# Changing an antibody Fv against an Aeromonas ProQ/FinO protein

The target is a ProQ/FinO domain-containing protein from Aeromonas. Its site spans helices and loops, mixing acidic and polar side chains with hydrophobic ones.

Target sequence: MHNTKPRAVLSLKKTPPQSEITQEPPTPQQSTATSKKRKIPAAFPCLQTHWPELFNLKHPTPLKIGILVPVIASLKQEDEPYTDTQIGKAIGWYCRRFEYLKALTNAPHRVGIDGNTFPISDQDRQNAMKQIKARLKEARACPKR

Starting Fv: VH: QVQLVQSGAEVKKPGSSVKVSCKASGGIFIMLLISWVRQAPGQGLEWMGWIIISKGNTNYAQKFQGRVIITADESSNTAYMELNSLKSEDTAVYYCAKHPYGYGFSSSGIISSFIRIWGQGTMVTVSS VL: DIVLTQTPLSLPVSLGDQASISCRSSQSLVDSNGYSYLHWYLQKPGQSPKLLIYKASNRASGVPDRFSGSGSGTDFTLKISRVEAEDLGVYFCSQGLPGETYTFGAGTKLELK

A model of the two together, with the target as the first chain:
């Protein structure tokens, strides 16, 4: 997994009074039985082009909560040909990868598209650990049949 | 769409300075990553440096270090390139150019990537 | 500094010909994600350069599919399957590897024979 941190474009000025937690896709425990190789979303290579260390499959970087909005705004400014839905799918897919969950439990902070850092809550670390444990339990409980 | 419109042609004497402007429109100015590239008559393209507008961070090609100053003015959505101590070999068309926005913390904060949008160019002629 | 060497420097063609332009880098342009940061531009007479191909093989918006880029690492090729009059001009490769300075090849002039 790869790590990249964009530098220094601070917030798109928006009025999100809501905590930035809803930006990440929901945790998809429903599809644990289908953990076979997922295809890379069409927009994911585009994310790696703009933020190669932030969207790194080998060395993932935990993402700022609410990152979807500034990512979409940035990619629209660049005339990238992906819809908001495609971008959200790519970010959600990245955040559900095993290596991302491991990074979320261990990393010192989350990172935004400008390279600024943000805390990882204890709850988010615990939720990531629960997801890791569930996947390890599933792998051991699914013998070849 | 981001558009880049540059200031008009200039004629300068050796030893003087020139400051070329590059007005951006159609985008979010503080999210722009702007390079300056020059082209002497009949010659190739030569990268001079760039600026991350939100922080004012610059990176200059070694050849121009100490002579070039790249700045931005957020209130006018305009980037500038100033080249000092002009010589006849500085006669060239000067382009501002926009890179895709991105960030890489192991690369000193700047992603060296492709150039999507070029300004129209500014001819600077240095002659006695 | 990363040096880019383009060959040929001049390429005379007839309309309808296939054209092929080479760019060789003094060091690998592959990043940690496996992408090669080699780009191609066309500058028509009297105009600013325009992006044709980014990251070795991706056509920019509006670029006809007769243009294709290939290669990885240090050796890259731009091909034009059937040259048209609007394709005449100077082709530049450039590199933008993260953490390096930005550089251009010397250019290849595509001109009528």

Numbering is sequential along each chain, and binder residues are marked heavy or light. Initially, heavy CDR3 meets target His50, Glu53 and Glu78, while heavy CDR1 reaches target Gln77. All structures and binding outcomes here are computed predictions, not experimental observations. Each variant is made from and compared with the reference, the best design so far.

## Heavy M31L/I115L/R116N

How does heavy M31L/I115L/R116N change binding? It greatly boosts predicted binding and becomes the reference.

Heavy Met31 rests against target Leu12 and Ser74; leucine meets target Ala73 instead, keeping the backbone hydrogen bond to target Gln77. Heavy Arg116 lies against target Glu78 and bonds to its backbone, whereas the shorter asparagine hydrogen-bonds to the glutamate itself. Heavy position 115 has no lasting contact either way.

The pose shifts: heavy Lys55 gains target Asp114, heavy Tyr101 gains target Ser74, and light Asn33 releases target Gln48 and Pro52. A better-seated heavy chain may explain the gain, but no single change can claim it.

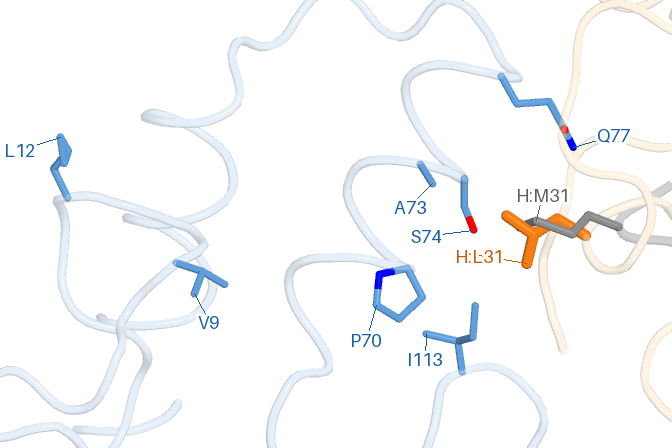
Heavy M31L, with the old side chain gray and the new orange, near target Leu12, Ala73, Ser74 and Gln77 in blue. These views use one predicted model apiece and draw its polar contacts as dashes; the text follows the consensus of the predictions, so the two can differ.

## Heavy Y101F/F105P and light L97Y

Could heavy Y101F/F105P with light L97Y boost affinity? No, predicted binding falls sharply.

The reference's heavy Tyr101 hydrogen-bonds to the backbone of target Ile113, which phenylalanine's ring cannot do. Heavy Phe105 covers a patch including target Leu54, Thr61 and Val111, probably too broad for proline. Light Leu97 has no stable contact. The variant cannot be placed reliably, so these explanations are inferences.

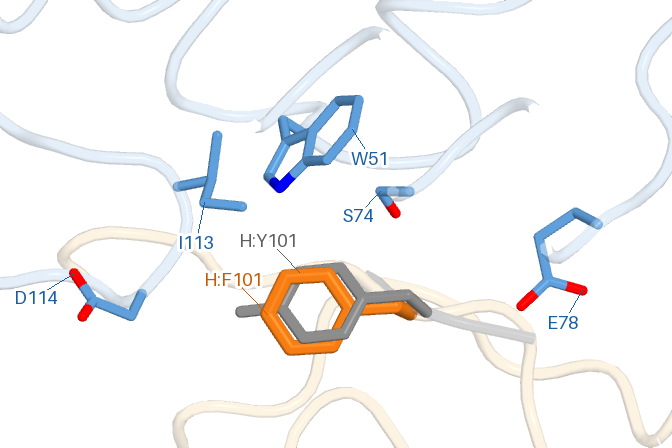
Heavy Y101F beside target Trp51, Glu78 and Ile113.

## Heavy S54N/G104I/I111P

What is the verdict on heavy S54N/G104I/I111P? Favourable: predicted binding goes up, and all three changes join the reference.

Heavy Ser54 only grazes target Asp114, while asparagine settles against target Arg7. Heavy Gly104 skims target Glu53, while isoleucine supplies a hydrophobic side chain against target Pro52. Proline at heavy 111 keeps isoleucine's contact with target Pro52 and adds target His50.

The pose moves, costing the packing of heavy Lys55 against target Asp114 and heavy Tyr101 against target Ser74. Fuller coverage of target Pro52 and a stiffer loop may outweigh those losses.

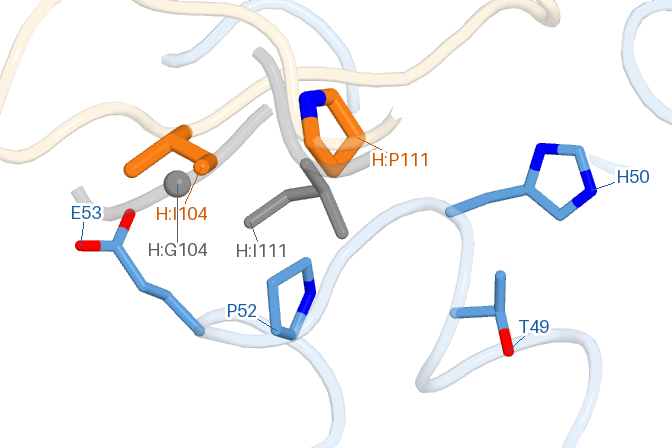
Heavy G104I/I111P near target Thr49, His50, Pro52 and Glu53.

## Heavy Y101F/F105P/F114R

Is the binder stronger or weaker with heavy Y101F/F105P/F114R? It is predicted to be much weaker.

Heavy Phe101 preserves tyrosine's backbone bonds to target His50 and Glu78 and its packing against target Trp51 and Ile113. Heavy Pro105, lacking an amide hydrogen, loses the backbone bond to target Glu53 and no longer reaches target Val111. Heavy Leu31 leaves target Ala73 as the pose shifts. Heavy 114, previously unengaged, gains a salt bridge to target Glu80, apparently too little to compensate.

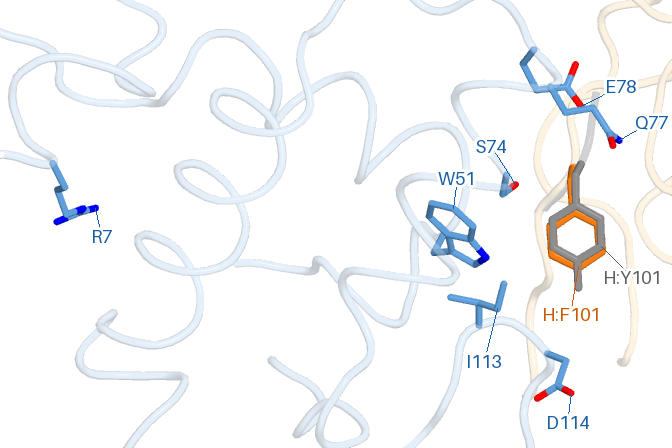
Heavy Y101F among target Trp51, Ser74, Glu78 and Ile113.

## Heavy Y101F and light D31H/P98S

Would ordering heavy Y101F with light D31H/P98S give me a better binder? No, a far worse one is expected.

Neither light residue steadily touches the target in the reference, so suspicion falls on the hydroxyl of heavy Tyr101. However, the light changes could reshape their loops, and without a dependable pose the contacts cannot settle the cause.

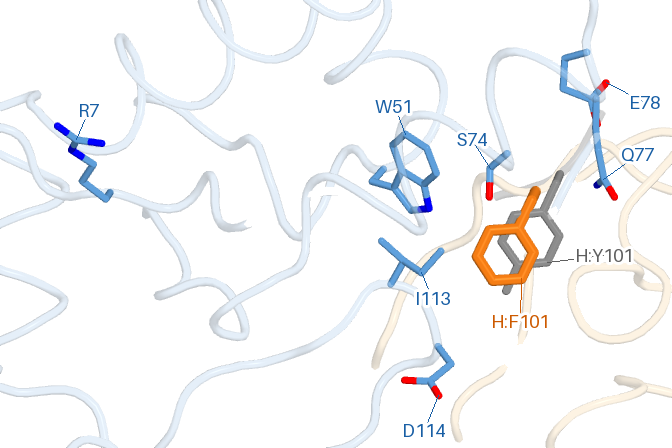
Heavy Y101F with target Trp51, Gln77 and Ile113.

## Heavy Y101F/F105P/I110P

What does heavy Y101F/F105P/I110P do to binding? It severely erodes modelled binding.

Heavy Phe101 keeps tyrosine's contacts and adds packing against target Ser74 and Glu78. Heavy Pro105 still touches target Glu53 but loses the backbone bond to it, along with target Leu54 and Val111. Heavy 110 remains unengaged.

In the altered pose, heavy Val2 and Leu31 let go of target Gln77. New contacts from heavy Phe114 to target Thr49, light Ser32 to target Asn56 and light Asn33 to target Gln48 seem a poor exchange.

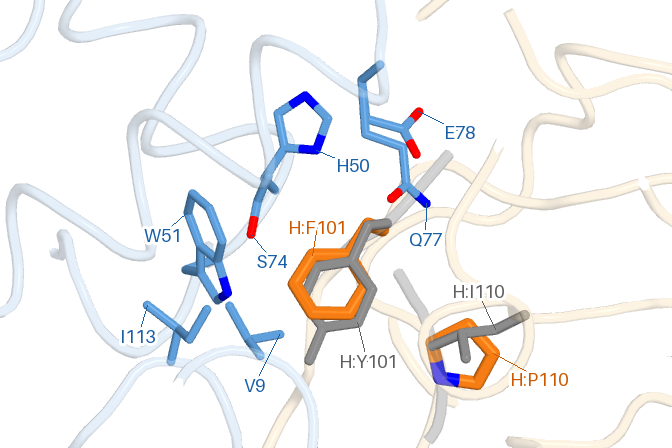
Heavy Y101F/I110P near target His50, Trp51, Ser74 and Glu78.

## Heavy I30V/Y101L/F105H

Could heavy I30V/Y101L/F105H tighten binding? No, computed binding drops steeply.

Leucine removes the flat ring that heavy Tyr101 sets against target Trp51 and Ile113. Histidine at heavy 105 is more polar than target Leu54 and Val111 may prefer. Heavy Ile30 only brushes target residues 8 to 10. The new contacts are too uncertain to describe.

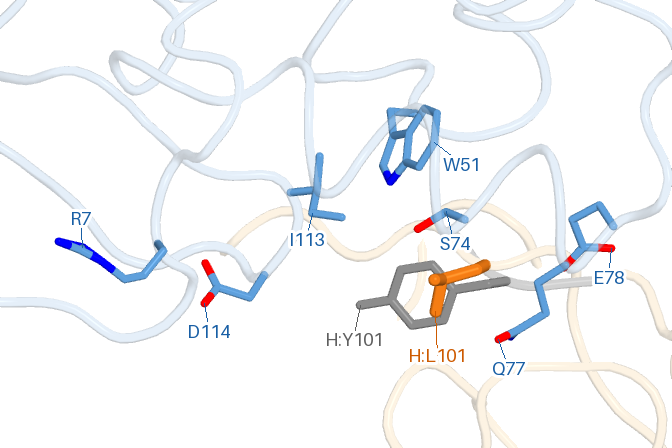
Heavy Y101L beside target Trp51, Glu78 and Ile113.

## Heavy N54M/Y101D/I104R

How should heavy N54M/Y101D/I104R be judged? Very unfavourably: predicted binding goes far down.

Charges replace the side chains of heavy Tyr101 and Ile104 that meet target Trp51, Ile113 and Pro52. Burying charge is costly, and aspartate may also repel target Glu78. Methionine replaces the polar heavy Asn54 beside target Arg7. No trustworthy pose emerges to check these ideas.

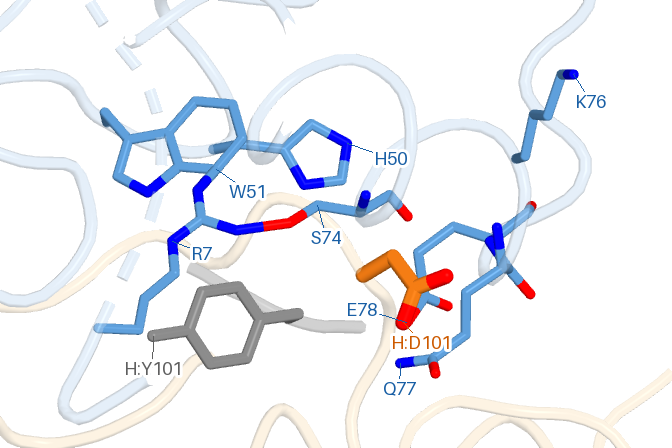
Heavy Y101D, laid onto the reference pose, near target His50, Trp51 and Glu78.

## Heavy I28L/L31M/I104T

Would heavy I28L/L31M/I104T make a stronger or weaker binder? Much weaker, by prediction.

Heavy Ile28 and Leu31 bond to target Gln77 through backbone atoms, and methionine at heavy 31 makes that bond in the starting design. Threonine at heavy 104 offers target Pro52 less hydrophobic surface. The variant's placement is unresolved, and the old contacts do not explain so large a loss.

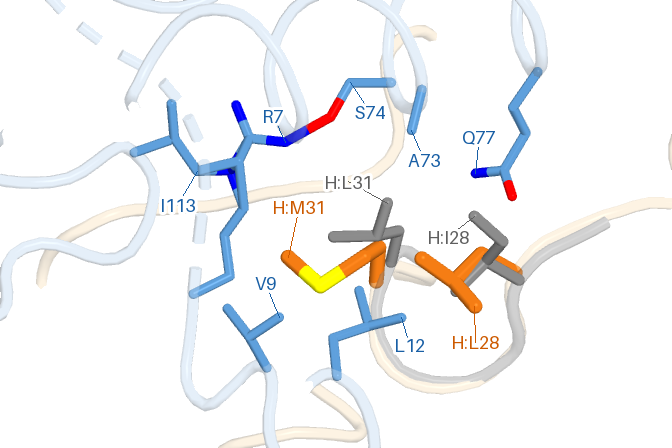
Heavy I28L/L31M, overlaid on the reference pose, with target Ala73, Ser74 and Gln77.

## Heavy I30V/L32G/S106G

Would I get a better binder from heavy I30V/L32G/S106G? No, it is modelled as far worse.

Heavy Ser106 holds target Glu53 through both backbone and side chain, and glycine removes the hydroxyl. Heavy Ile30 and Leu32 hardly meet the target, but the new glycines could loosen their loops. No clear binding arrangement is found.

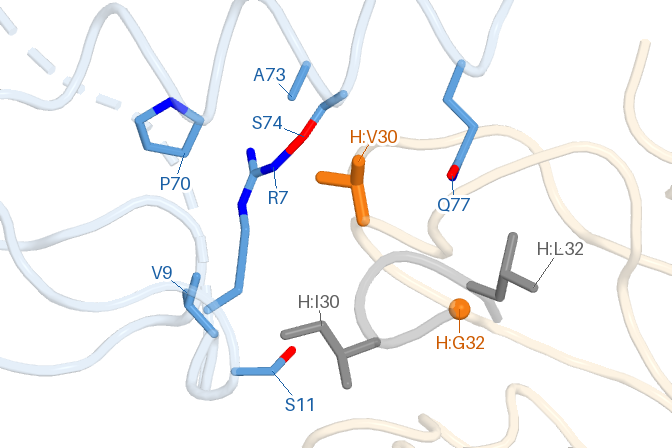
Heavy I30V/L32G, placed on the reference pose, near target Val9, Ala73 and Gln77.

## Heavy N54Y/Y101K/I104V

How does binding respond to heavy N54Y/Y101K/I104V? It is predicted to weaken greatly.

Lysine at heavy 101 might seem suited to target Glu78, but it sacrifices the ring against target Trp51 and Ile113. Heavy Tyr54 adds bulk where asparagine meets target Arg7, and heavy Val104 shortens the reach toward target Pro52. With the pose uncertain, any could contribute.

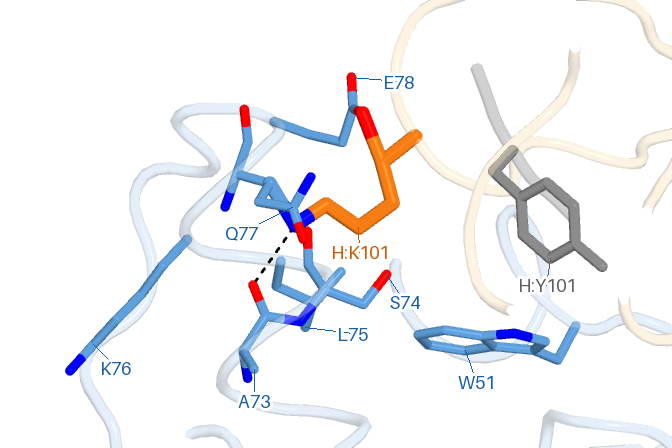
Heavy Y101K near target Trp51, Ser74 and Glu78.

## Heavy L32A/F105W and light K55N

Could heavy L32A/F105W with light K55N raise affinity? No, a large reduction is expected.

Heavy Leu32 and light Lys55 make only glancing contact, with target Gln77 and Thr49 respectively. Tryptophan may be too bulky where heavy Phe105 fits against target Glu53, Leu54 and Val111, though there is no firm pose to confirm it.

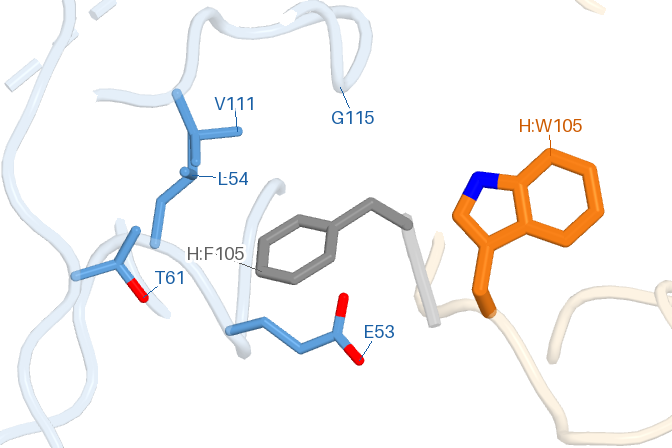
Heavy F105W, laid onto the reference pose, beside target Glu53, Leu54 and Val111.

## Heavy I30V/P100H/Y103L

What verdict does heavy I30V/P100H/Y103L earn? Unfavourable: computed binding is far lower.

Heavy Pro100 leans on target Glu78. Heavy Tyr103 pairs backbones with target His50 and lies over target Asp114 and Gly115. Losing proline's rigidity and tyrosine's flat face may unsettle this stretch, while heavy Ile30 is peripheral. The variant's own contacts remain unknown.

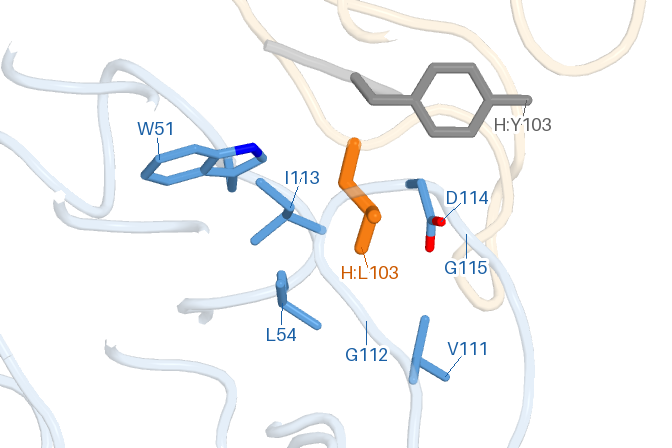
Heavy Y103L with target Trp51, Asp114 and Gly115.

## Heavy K55N/P100N/P111F

Does heavy K55N/P100N/P111F come out stronger or weaker? Far weaker in the prediction.

Heavy Lys55 hydrogen-bonds to target Asn116 and the backbone of target Asp114, a span asparagine may not cover. The two heavy prolines touch target Glu78, His50 and Pro52, and probably also shape their loop. The variant finds no convincing position on the target.

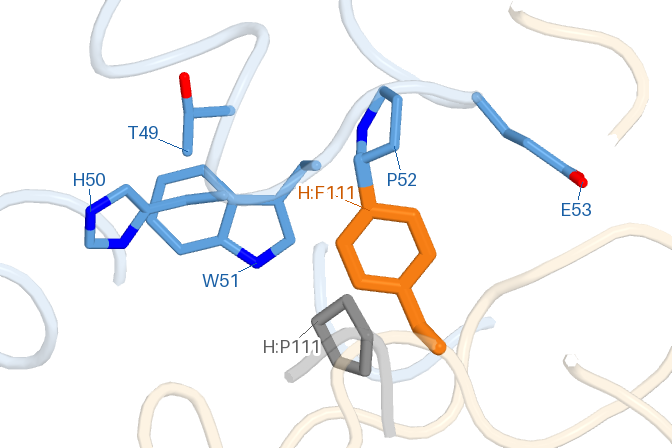
Heavy P111F beside target Thr49, His50 and Pro52.

## Heavy L31Y/Y103N/F105N

Would choosing heavy L31Y/Y103N/F105N improve my binder? No, expected binding is much poorer.

Small polar asparagines replace the rings of heavy Tyr103 and Phe105, likely giving up packing around target Gly115, Leu54 and Val111. Tyrosine may crowd target Ala73 and Ser74 where heavy Leu31 fits. The resulting geometry is uncertain.

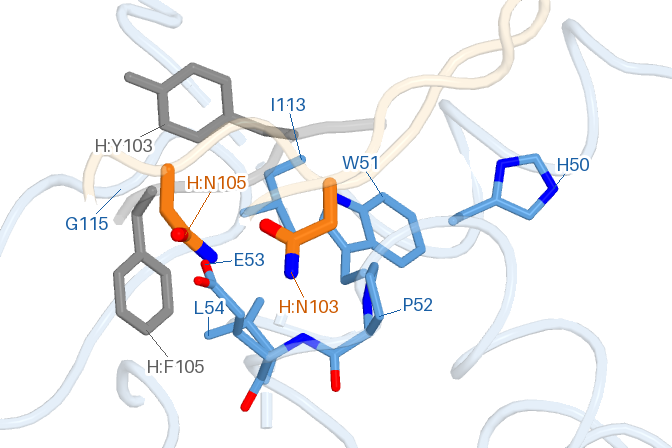
Heavy Y103N/F105N, overlaid on the reference pose, near target His50, Glu53, Leu54 and Gly115.

## Heavy G27L/Y101A/N116D

What effect does heavy G27L/Y101A/N116D have? It sharply erodes predicted binding.

Alanine strips the ring from heavy 101, beside target Trp51 and Ile113. Aspartate at heavy 116 turns a hydrogen-bond partner of target Glu78 into a like charge that may repel it. Leucine adds bulk where heavy Gly27 skims target Gln77. No reliable pose separates these effects.

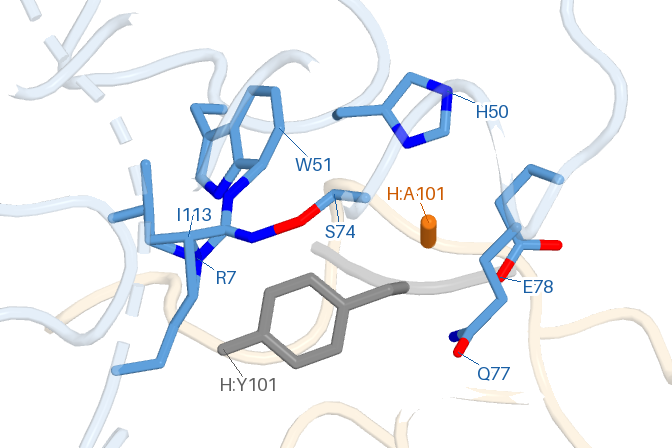
Heavy Y101A, placed on the reference pose, with target Trp51, Glu78 and Ile113.

## The design with heavy M31L/S54N/G104I/I111P/I115L/R116N

The best design overall carries these six heavy changes and the original light chain. Its interface is confidently modelled, and its predicted binding is far better than the starting design's.

Final Fv: VH: QVQLVQSGAEVKKPGSSVKVSCKASGGIFILLLISWVRQAPGQGLEWMGWIIINKGNTNYAQKFQGRVIITADESSNTAYMELNSLKSEDTAVYYCAKHPYGYIFSSSGIPSSFLNIWGQGTMVTVSS VL: DIVLTQTPLSLPVSLGDQASISCRSSQSLVDSNGYSYLHWYLQKPGQSPKLLIYKASNRASGVPDRFSGSGSGTDFTLKISRVEAEDLGVYFCSQGLPGETYTFGAGTKLELK

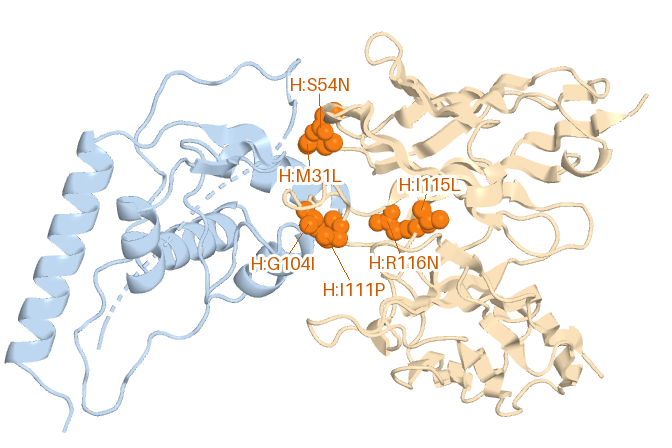
The whole final complex, with the target pale blue, the binder pale orange and side chains that differ from the start as orange spheres.

## What does this target want from a binder?

The predictions favor an interface led by heavy CDR3, with aromatic rings at three positions: heavy Tyr101 against target Trp51 and Ile113, heavy Tyr103 over target Asp114 and Gly115, and heavy Phe105 against target Leu54 and Val111. Nonpolar heavy Ile104 and Pro111 cover target Pro52.

The acidic residues take complementary partners: heavy Lys98 and Asn116 for target Glu78, with heavy Pro100 alongside, and heavy Ser106 for target Glu53. At the edges, heavy Ile28 and Leu31 offer backbone bonds to target Gln77, heavy Asn54 meets target Arg7, and heavy Lys55 reaches target Asp114.

The predictions disfavor variants that replace those rings, even with similar ones, remove the prolines at heavy 100 and 111, or disturb the bonds to target Glu53. Since every change comes with others, these are lessons about combinations, and each residue's share remains an inference.